# Shaping a minibinder for a MazZ domain

The surface this binder covers is mostly helical. Nonpolar and aromatic side chains run across it, with charged residues among them and loops contributing a tyrosine and several prolines. It belongs to a dATP/dGTP diphosphohydrolase MazZ domain-containing protein from Gammaproteobacteria.

Target sequence: MMREDTYPGLEADDFGGMTPIGNTIRDAWAFGLLPEGETCGGWTLRALQRVHEQVVAVWEDCEYDTARLPAEWRAAHERIHMAAIARALELGWKPEERELPPVPKPGGRD

Starting binder, 77 residues: MISLEAFLAVYAEVSEGLAAVKNEQQYVRYIARNFHSPEARAEIRATRRRIRERREEFRESRKAFRRLVDEVEREER

Predicted structure:
């Protein structure tokens, strides 16, 4: 039974891929590692692991700082992830409140 | 040989490690841009130390993930 050894694809994943694997696939779209719209349905575990490592290599090159991404990739990253959020909200996804901006810990403003 | 469920759990855990590093980097950039007090500078140093620690943890989790997939492939050969 090969279907249990393969990823079912973004559209079959929770809320269109609001999952760790879905976030990785969308990064891969933004960085030109996969064609935009590739859902990875039916992909093997090795293929998914390879995509993860390719995405990590990009993040390592920019020291995990989105502001250091090349401008074209940074813009694509924002567009792609915002579109995914908008679609997920239409499907009933509710983001966790921990995604609110961090509260500054220092006592005053400069 | 591992189940798809176990693989997906490891994949998710490794991916959360990536998210953790990125989140700390966003935080330190936010503090550095908006605050300049001695308290803010101390928080920046602490956050940069956490970033180094989380990158090391993430590197180790990626090694474990790679070994898992290597073992699956070896068993299928």
């Amino acid at each position: 039974m090969m279907r249990e050894d393969t990823y079912p694809g973004l559209e079959a994943d929770d809320f269109g891929g609001m999952t760790p694997i879905g976030n990785t696939i969308r990064d891969a779209w933004a960085f030109g590692l996969l064609p935009e719209g590739e859902t990875c349905g039916g992909w093997t575990l090795r293929a998914l692991q390879r995509v993860h490592e390719q995405v990590v290599a990009v993040w390592e090159d920019c020291e995990y700082d989105t502001a250091r991404l090349p401008a074209e990739w940074r813009a694509a990253h924002e567009r792609i992830h915002m579109a995914a959020i908008a679609r997920a909200l239409e499907l009933g996804w509710k983001p966790e409140e921990r995604e609110l901006p961090p509260v500054p810990k220092p006592g005053g403003r400069d | 040989m591992i189940s798809l469920e176990a693989f997906l759990a490891v994949y998710a855990e490794v991916s959360e490690g990536l998210a953790a590093v990125k989140n700390e980097q966003q935080y330190v950039r936010y503090i550095a841009r908006n605050f300049h007090s001695p308290e803010a500078r101390a928080e920046i140093r602490a956050t940069r130390r956490r970033i180094r620690e989380r990158r090391e943890e993430f590197r180790e989790s990626r090694k474990a993930f790679r070994r898992l997939v290597d073992e699956v492939e070896r068993e299928e050969r």

All structures and binding outcomes here are computed, not measured. Each step modifies the current lead, meaning the best design so far. Residues belong to the binder unless labelled as the target's.

## Step 1: S15Q and K22R

In helix 1, S15 rests on target P20, while K22 lies against target W59 and Y64 and forms a salt bridge with target D27. The predicted verdict on this pair is strongly detrimental. The variant cannot be placed reliably on the target, so contacts offer no explanation, and neither change can be blamed alone. Both are dropped.

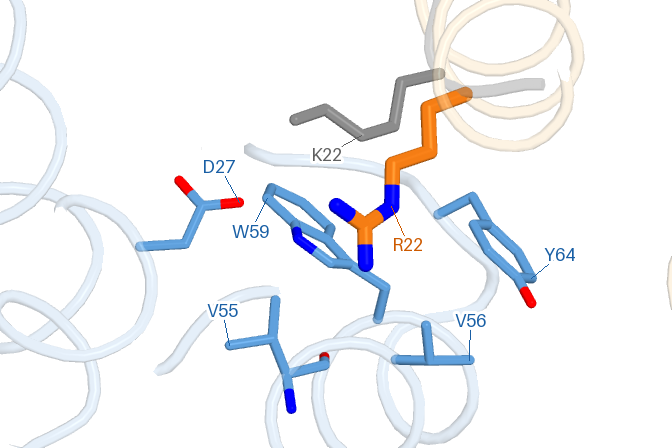
K22R overlaid on the earlier pose near target D27, W59 and Y64, with the old side chain gray, the new one orange and target residues blue. These views use one predicted model apiece and draw its polar contacts as dashes; some don't hold up in repeat predictions, and the text doesn't count them.

## Step 2: S15H

The serine on target P20 now changes alone. For predicted binding, S15H is highly detrimental. Histidine still touches that proline, but the binder shifts, separating L4 from target D5 and Y11 from target L48. The starting interface, which we keep, seems unable to absorb the extra bulk.

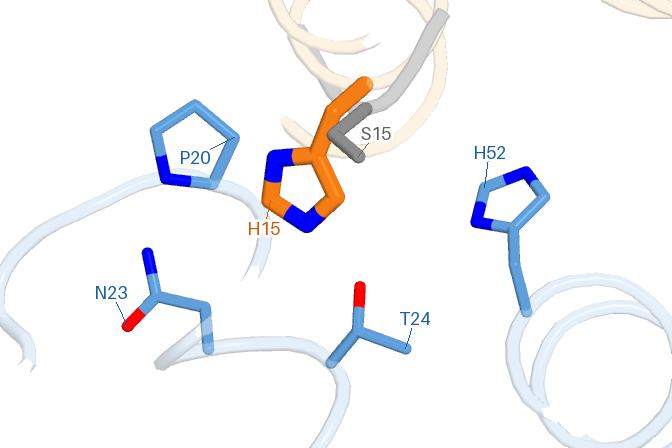
S15H beside target P20, N23, T24 and H52.

## Step 3: Q25E

Q25, in helix 1, lies against target Y64 and D65. Looking at Q25E, the computed verdict is very unfavorable. No dependable pose emerges, possibly because the new carboxylate repels target D65. Glutamine stays.

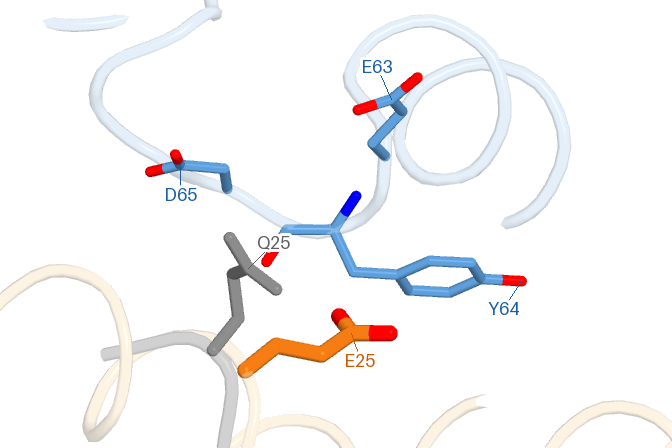
Q25E overlaid on the earlier pose near target E63, Y64 and D65.

## Step 4: Y11F

Y11, in helix 1, touches target I21, L48 and H52 and hydrogen-bonds to the backbone of target L48. What about removing its hydroxyl? Y11F is predicted to help binding and joins the current lead. Phenylalanine settles among target P20, I21, T24 and H52. Freed from satisfying a polar group, the ring probably fits this largely nonpolar patch better. Elsewhere, Q25 trades its contact with target D65 for a hydrogen bond to the backbone of target E63.

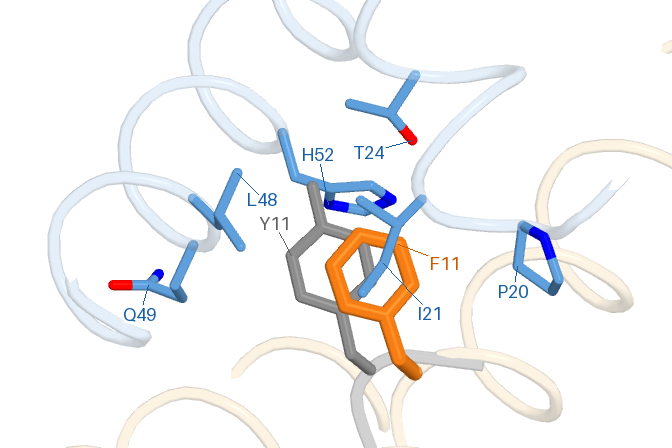
Y11F among target P20, I21, T24, L48 and H52.

## Step 5: R55F

R55, in helix 2, leans on target Y64. Computationally, the R55F variant binds far less favorably than the current lead and is discarded. Phenylalanine preserves the tyrosine contact, so the likelier cost is losing a positive charge near target E60.

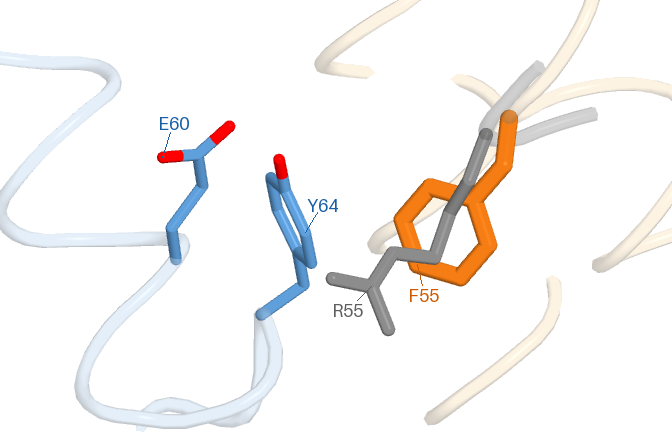
R55F with target E60 and Y64.

## Step 6: V69Y

V69, in helix 2, sits against target R46 and Q49. Our calculations indicate that V69Y strongly disfavors complex formation. Tyrosine keeps only the arginine contact, suggesting that its ring is too large for this spot. Valine remains.

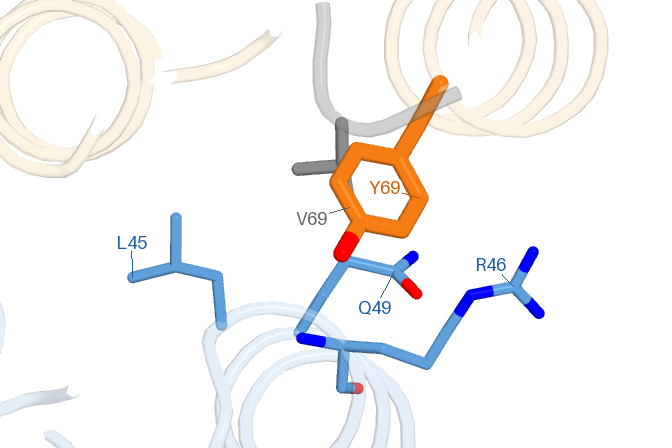
V69Y near target L45, R46 and Q49.

## Step 7: V14H

V14, in helix 1, touches target H52. The modelled verdict on V14H is severely detrimental, so it is set aside. That contact survives, but the salt bridge to target R46 passes from D70 to E76. A larger, polar ring may disturb how the helices sit, although the contacts give no clear cause.

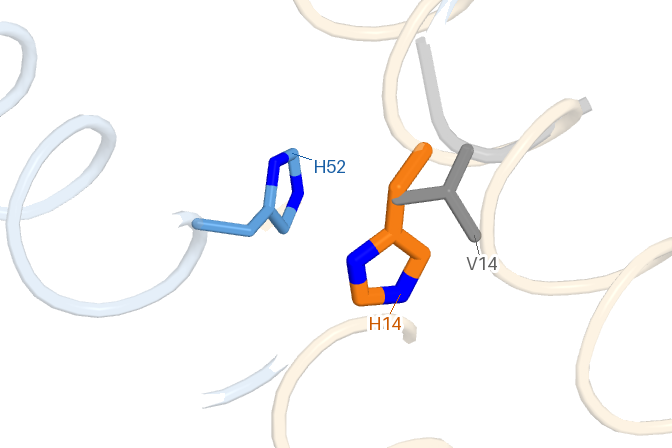
V14H next to target H52.

## Step 8: F58L

F58, in helix 2, spans target V56 and Y64. For binding to the target, F58L is predicted to be very detrimental. Leucine reaches only the tyrosine, and V69 and D70 both lose target R46. The broad ring is probably needed to fill this space, and it stays.

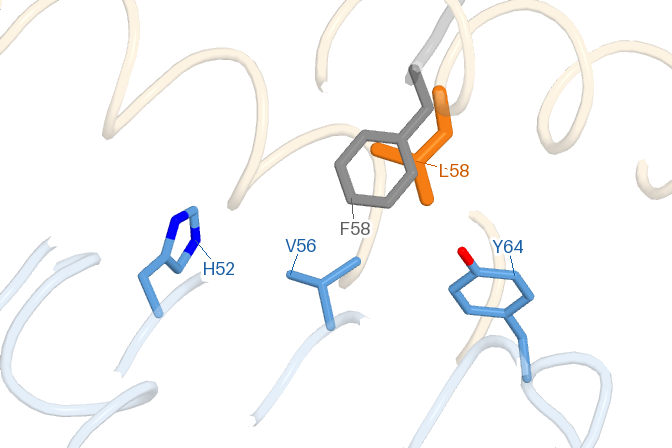
F58L with target H52, V56 and Y64.

## Step 9: Y27I

In the current lead, Y27 of helix 1 lies on target P104. Looking at Y27I, the predicted verdict is unfavorable. Isoleucine meets target P101 instead. Aromatic faces pair well with proline rings, which may explain the advantage of tyrosine, and we retain it.

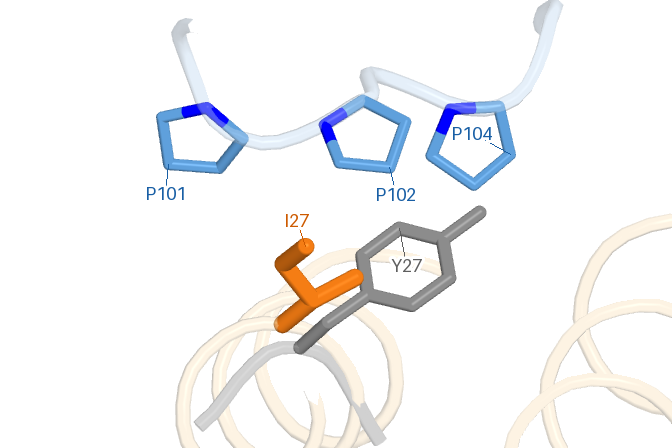
Y27I beside target P101, P102 and P104.

## Step 10: L4P

L4, at the start of helix 1, has no lasting target contact in the current lead. Consider L4P: it leaves predicted binding about the same and is not adopted. Proline finds no consistent partner either, and is probably tolerated because a helix's first turn does not need its backbone amide hydrogens for helical bonding.

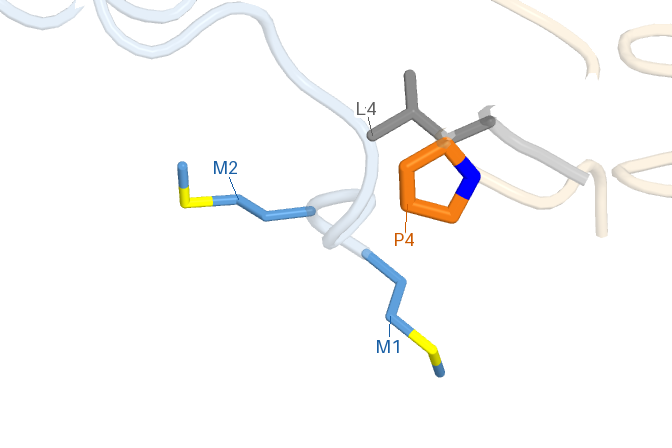
L4P near target M1 and M2.

## Step 11: R55K

We return to the arginine against target Y64. Computationally, the binder carrying R55K binds more favorably than the current lead and replaces it. Lysine keeps the tyrosine contact, F65 regains target H52, and Q25 returns from target E63 to target D65. Compared with phenylalanine and arginine, a slimmer positive side chain seems to suit this acidic neighborhood best.

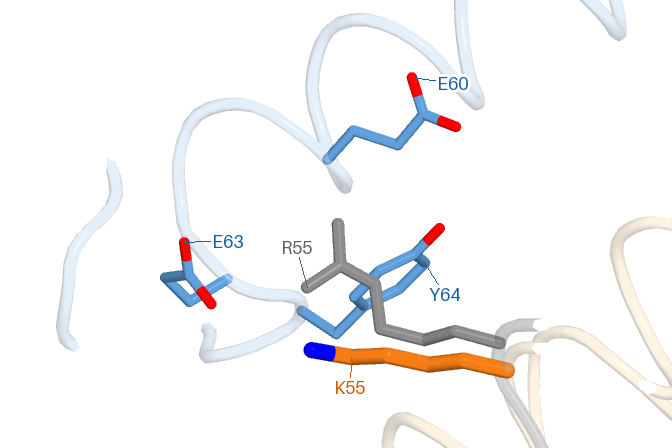
R55K with target E60, E63 and Y64.

## Step 12: S3A and F65L

S3, in helix 1, has no regular partner, while F65, in helix 2, touches target Q49 and H52. Our calculations indicate that the pair favors complex formation, and both are carried forward. A3 meets target D5, and L65 keeps only target Q49. F7 gains target I21 and V69 gains target L45, while V14 leaves target H52. The helices may settle more snugly, but neither change can be credited alone.

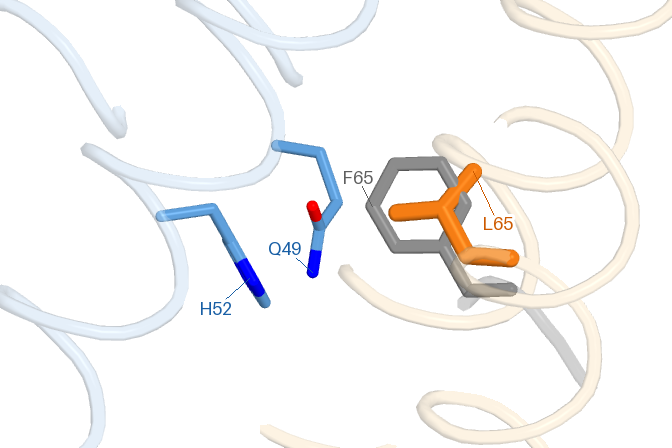
F65L beside target Q49 and H52.

## Step 13: S15Q

S15 still rests on target P20. The computed verdict on S15Q is inconsequential, and serine stays. Glutamine keeps that contact and adds hydrogen bonds to target N23 and T24. These may merely repay the cost of stripping water from the polar groups.

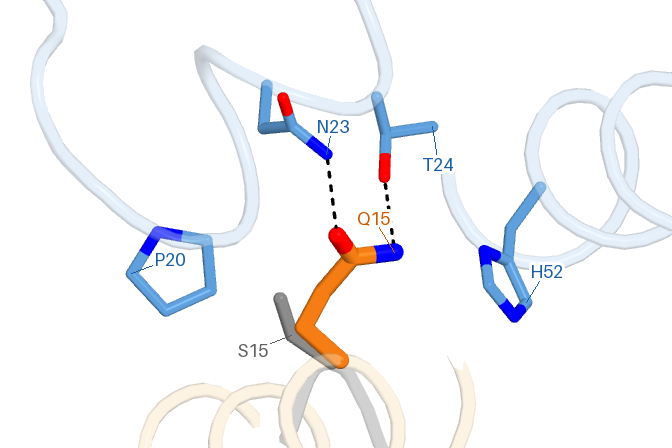
S15Q among target P20, N23, T24 and H52.

## Step 14: S15H

Histidine again replaces the serine on target P20, now in the updated lead. For predicted binding, S15H is neutral and is not kept. It touches target P20 and hydrogen-bonds to target N23. The same change is very costly in step 2, so the intervening changes apparently make room for it: a substitution's effect depends on its background.

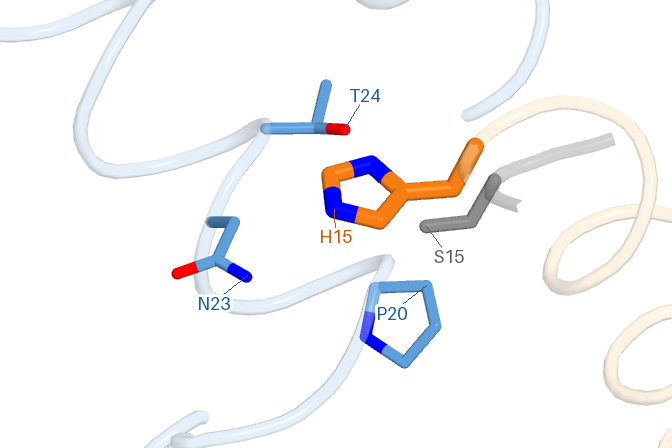
S15H with target P20, N23 and T24.

## Step 15: K22R

K22 now lies on target W59 and Y64 without its original salt bridge. Looking at K22R, the modelled verdict is neutral, so lysine remains. Arginine keeps both contacts and adds a hydrogen bond to target T66. Either long, positive side chain seems adequate against these rings.

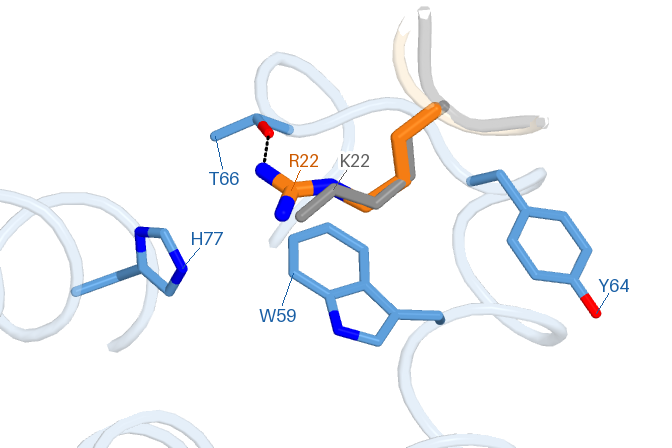
K22R near target W59, Y64 and T66.

## Step 16: S15H and K22R

These changes replace the serine on target P20 and the lysine on target W59 and Y64. Let's take them together: they hardly alter predicted binding, and neither is adopted. The old contacts persist, H15 adds target N23, and R22 hydrogen-bonds to target T66. Two individually neutral changes show no sign of cooperating.

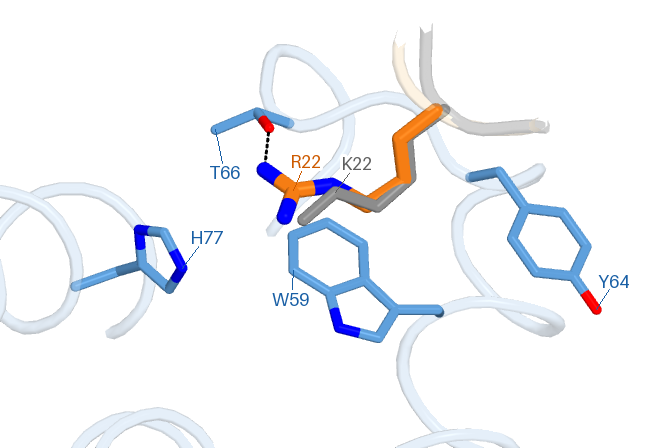
K22R in the double variant, with target W59, Y64 and T66.

## Step 17: I2E

I2, in the loop before helix 1, only grazes target D5. Computationally, the I2E variant binds comparably to the current lead, which stands. Glutamate just brushes target R3, probably too loosely for the opposite charges to matter.

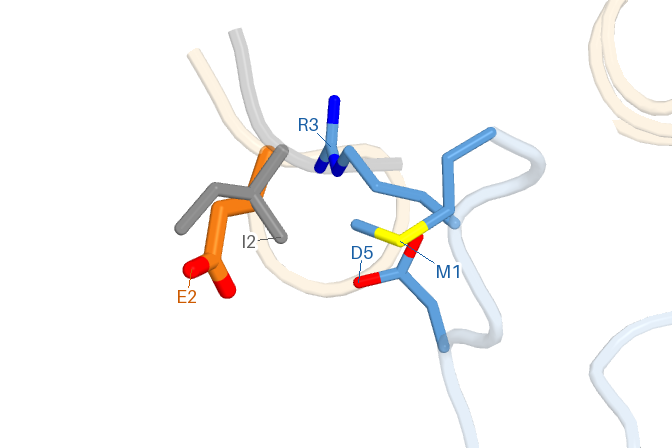
I2E near target M1, R3 and D5.

## Step 18: S15H and N23D

S15 touches target P20, while the binder's own N23, in helix 1, has no stable partner. Our calculations indicate that this pair is neutral toward complex formation, and it is left out. H15 contacts target P20 and target N23, and D23 forms a salt bridge with target R98. Any gain may be offset as R29 loses target A67 and Y30 loses target P104.

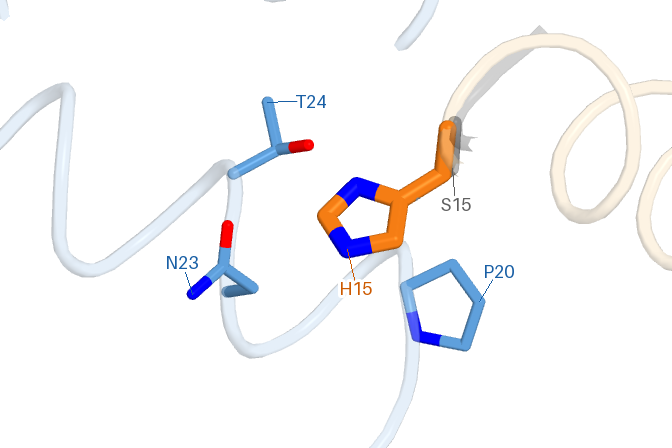
S15H in the double variant, with target P20, N23 and T24.

## Step 19: K55Y and E73F

In helix 2, K55 rests on target Y64 and E73 forms a salt bridge with target R46. The predicted verdict on this variant is strongly detrimental, and it is rejected. Y55 keeps its contact and hydrogen-bonds to target E60. F73 lies across target T44, L45 and R46, with a backbone hydrogen bond to that arginine. Removing two charges that complement the target plausibly outweighs these gains, though the changes' effects cannot be separated.

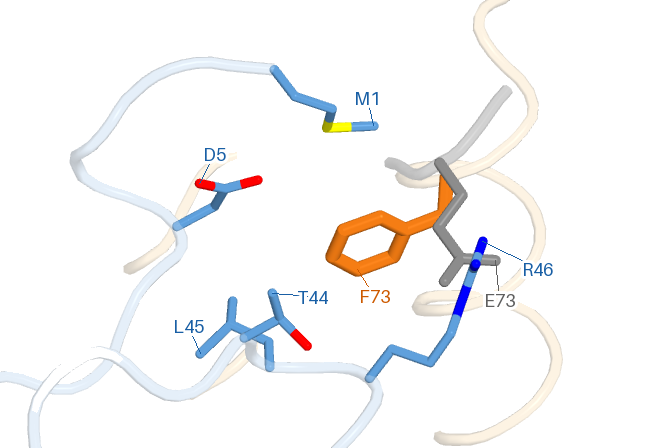
E73F near target T44, L45 and R46.

## The resulting design

The best design comes from step 12 and carries S3A, Y11F, R55K and F65L. Its predicted binding is far better than that of the starting binder, and its interface is modelled with confidence.

Final sequence: MIALEAFLAVFAEVSEGLAAVKNEQQYVRYIARNFHSPEARAEIRATRRRIRERKEEFRESRKALRRLVDEVEREER

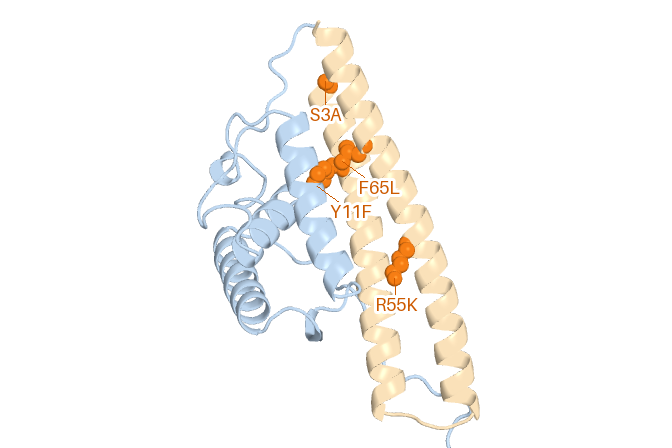
The final complex, with the target pale blue, the binder pale orange and side chains that differ from the start as orange spheres.

## What this target wants

On helix 1, the predictions favor phenylalanine over tyrosine at position 11, facing target P20, I21, T24 and H52, with nonpolar F7 and L8 alongside. Target Y64 is a second hub, surrounded by L18, V21, K22, Q25, K55 and F58. Here they favor a neutral amide at 25, lysine at 55 and an aromatic ring at 58, while 22 accepts lysine or arginine. Tyrosine is preferred to isoleucine at 27, beside the target's proline-rich loop.

Along helix 2, the favored design has compact valine at 69 and leucine at 65, the latter tested only together with A3. Its charges complement the surface: R62 pairs with target E53 and E60, and D70 and E73 pair with target R46.

The predictions argue against an acid at 25, histidine at 14, leucine at 58, and aromatic rings at 55 or 69. They offer no reward for extra polar contacts at 15, 22 or 23, and appear to favor close fit and matched charge at the central positions.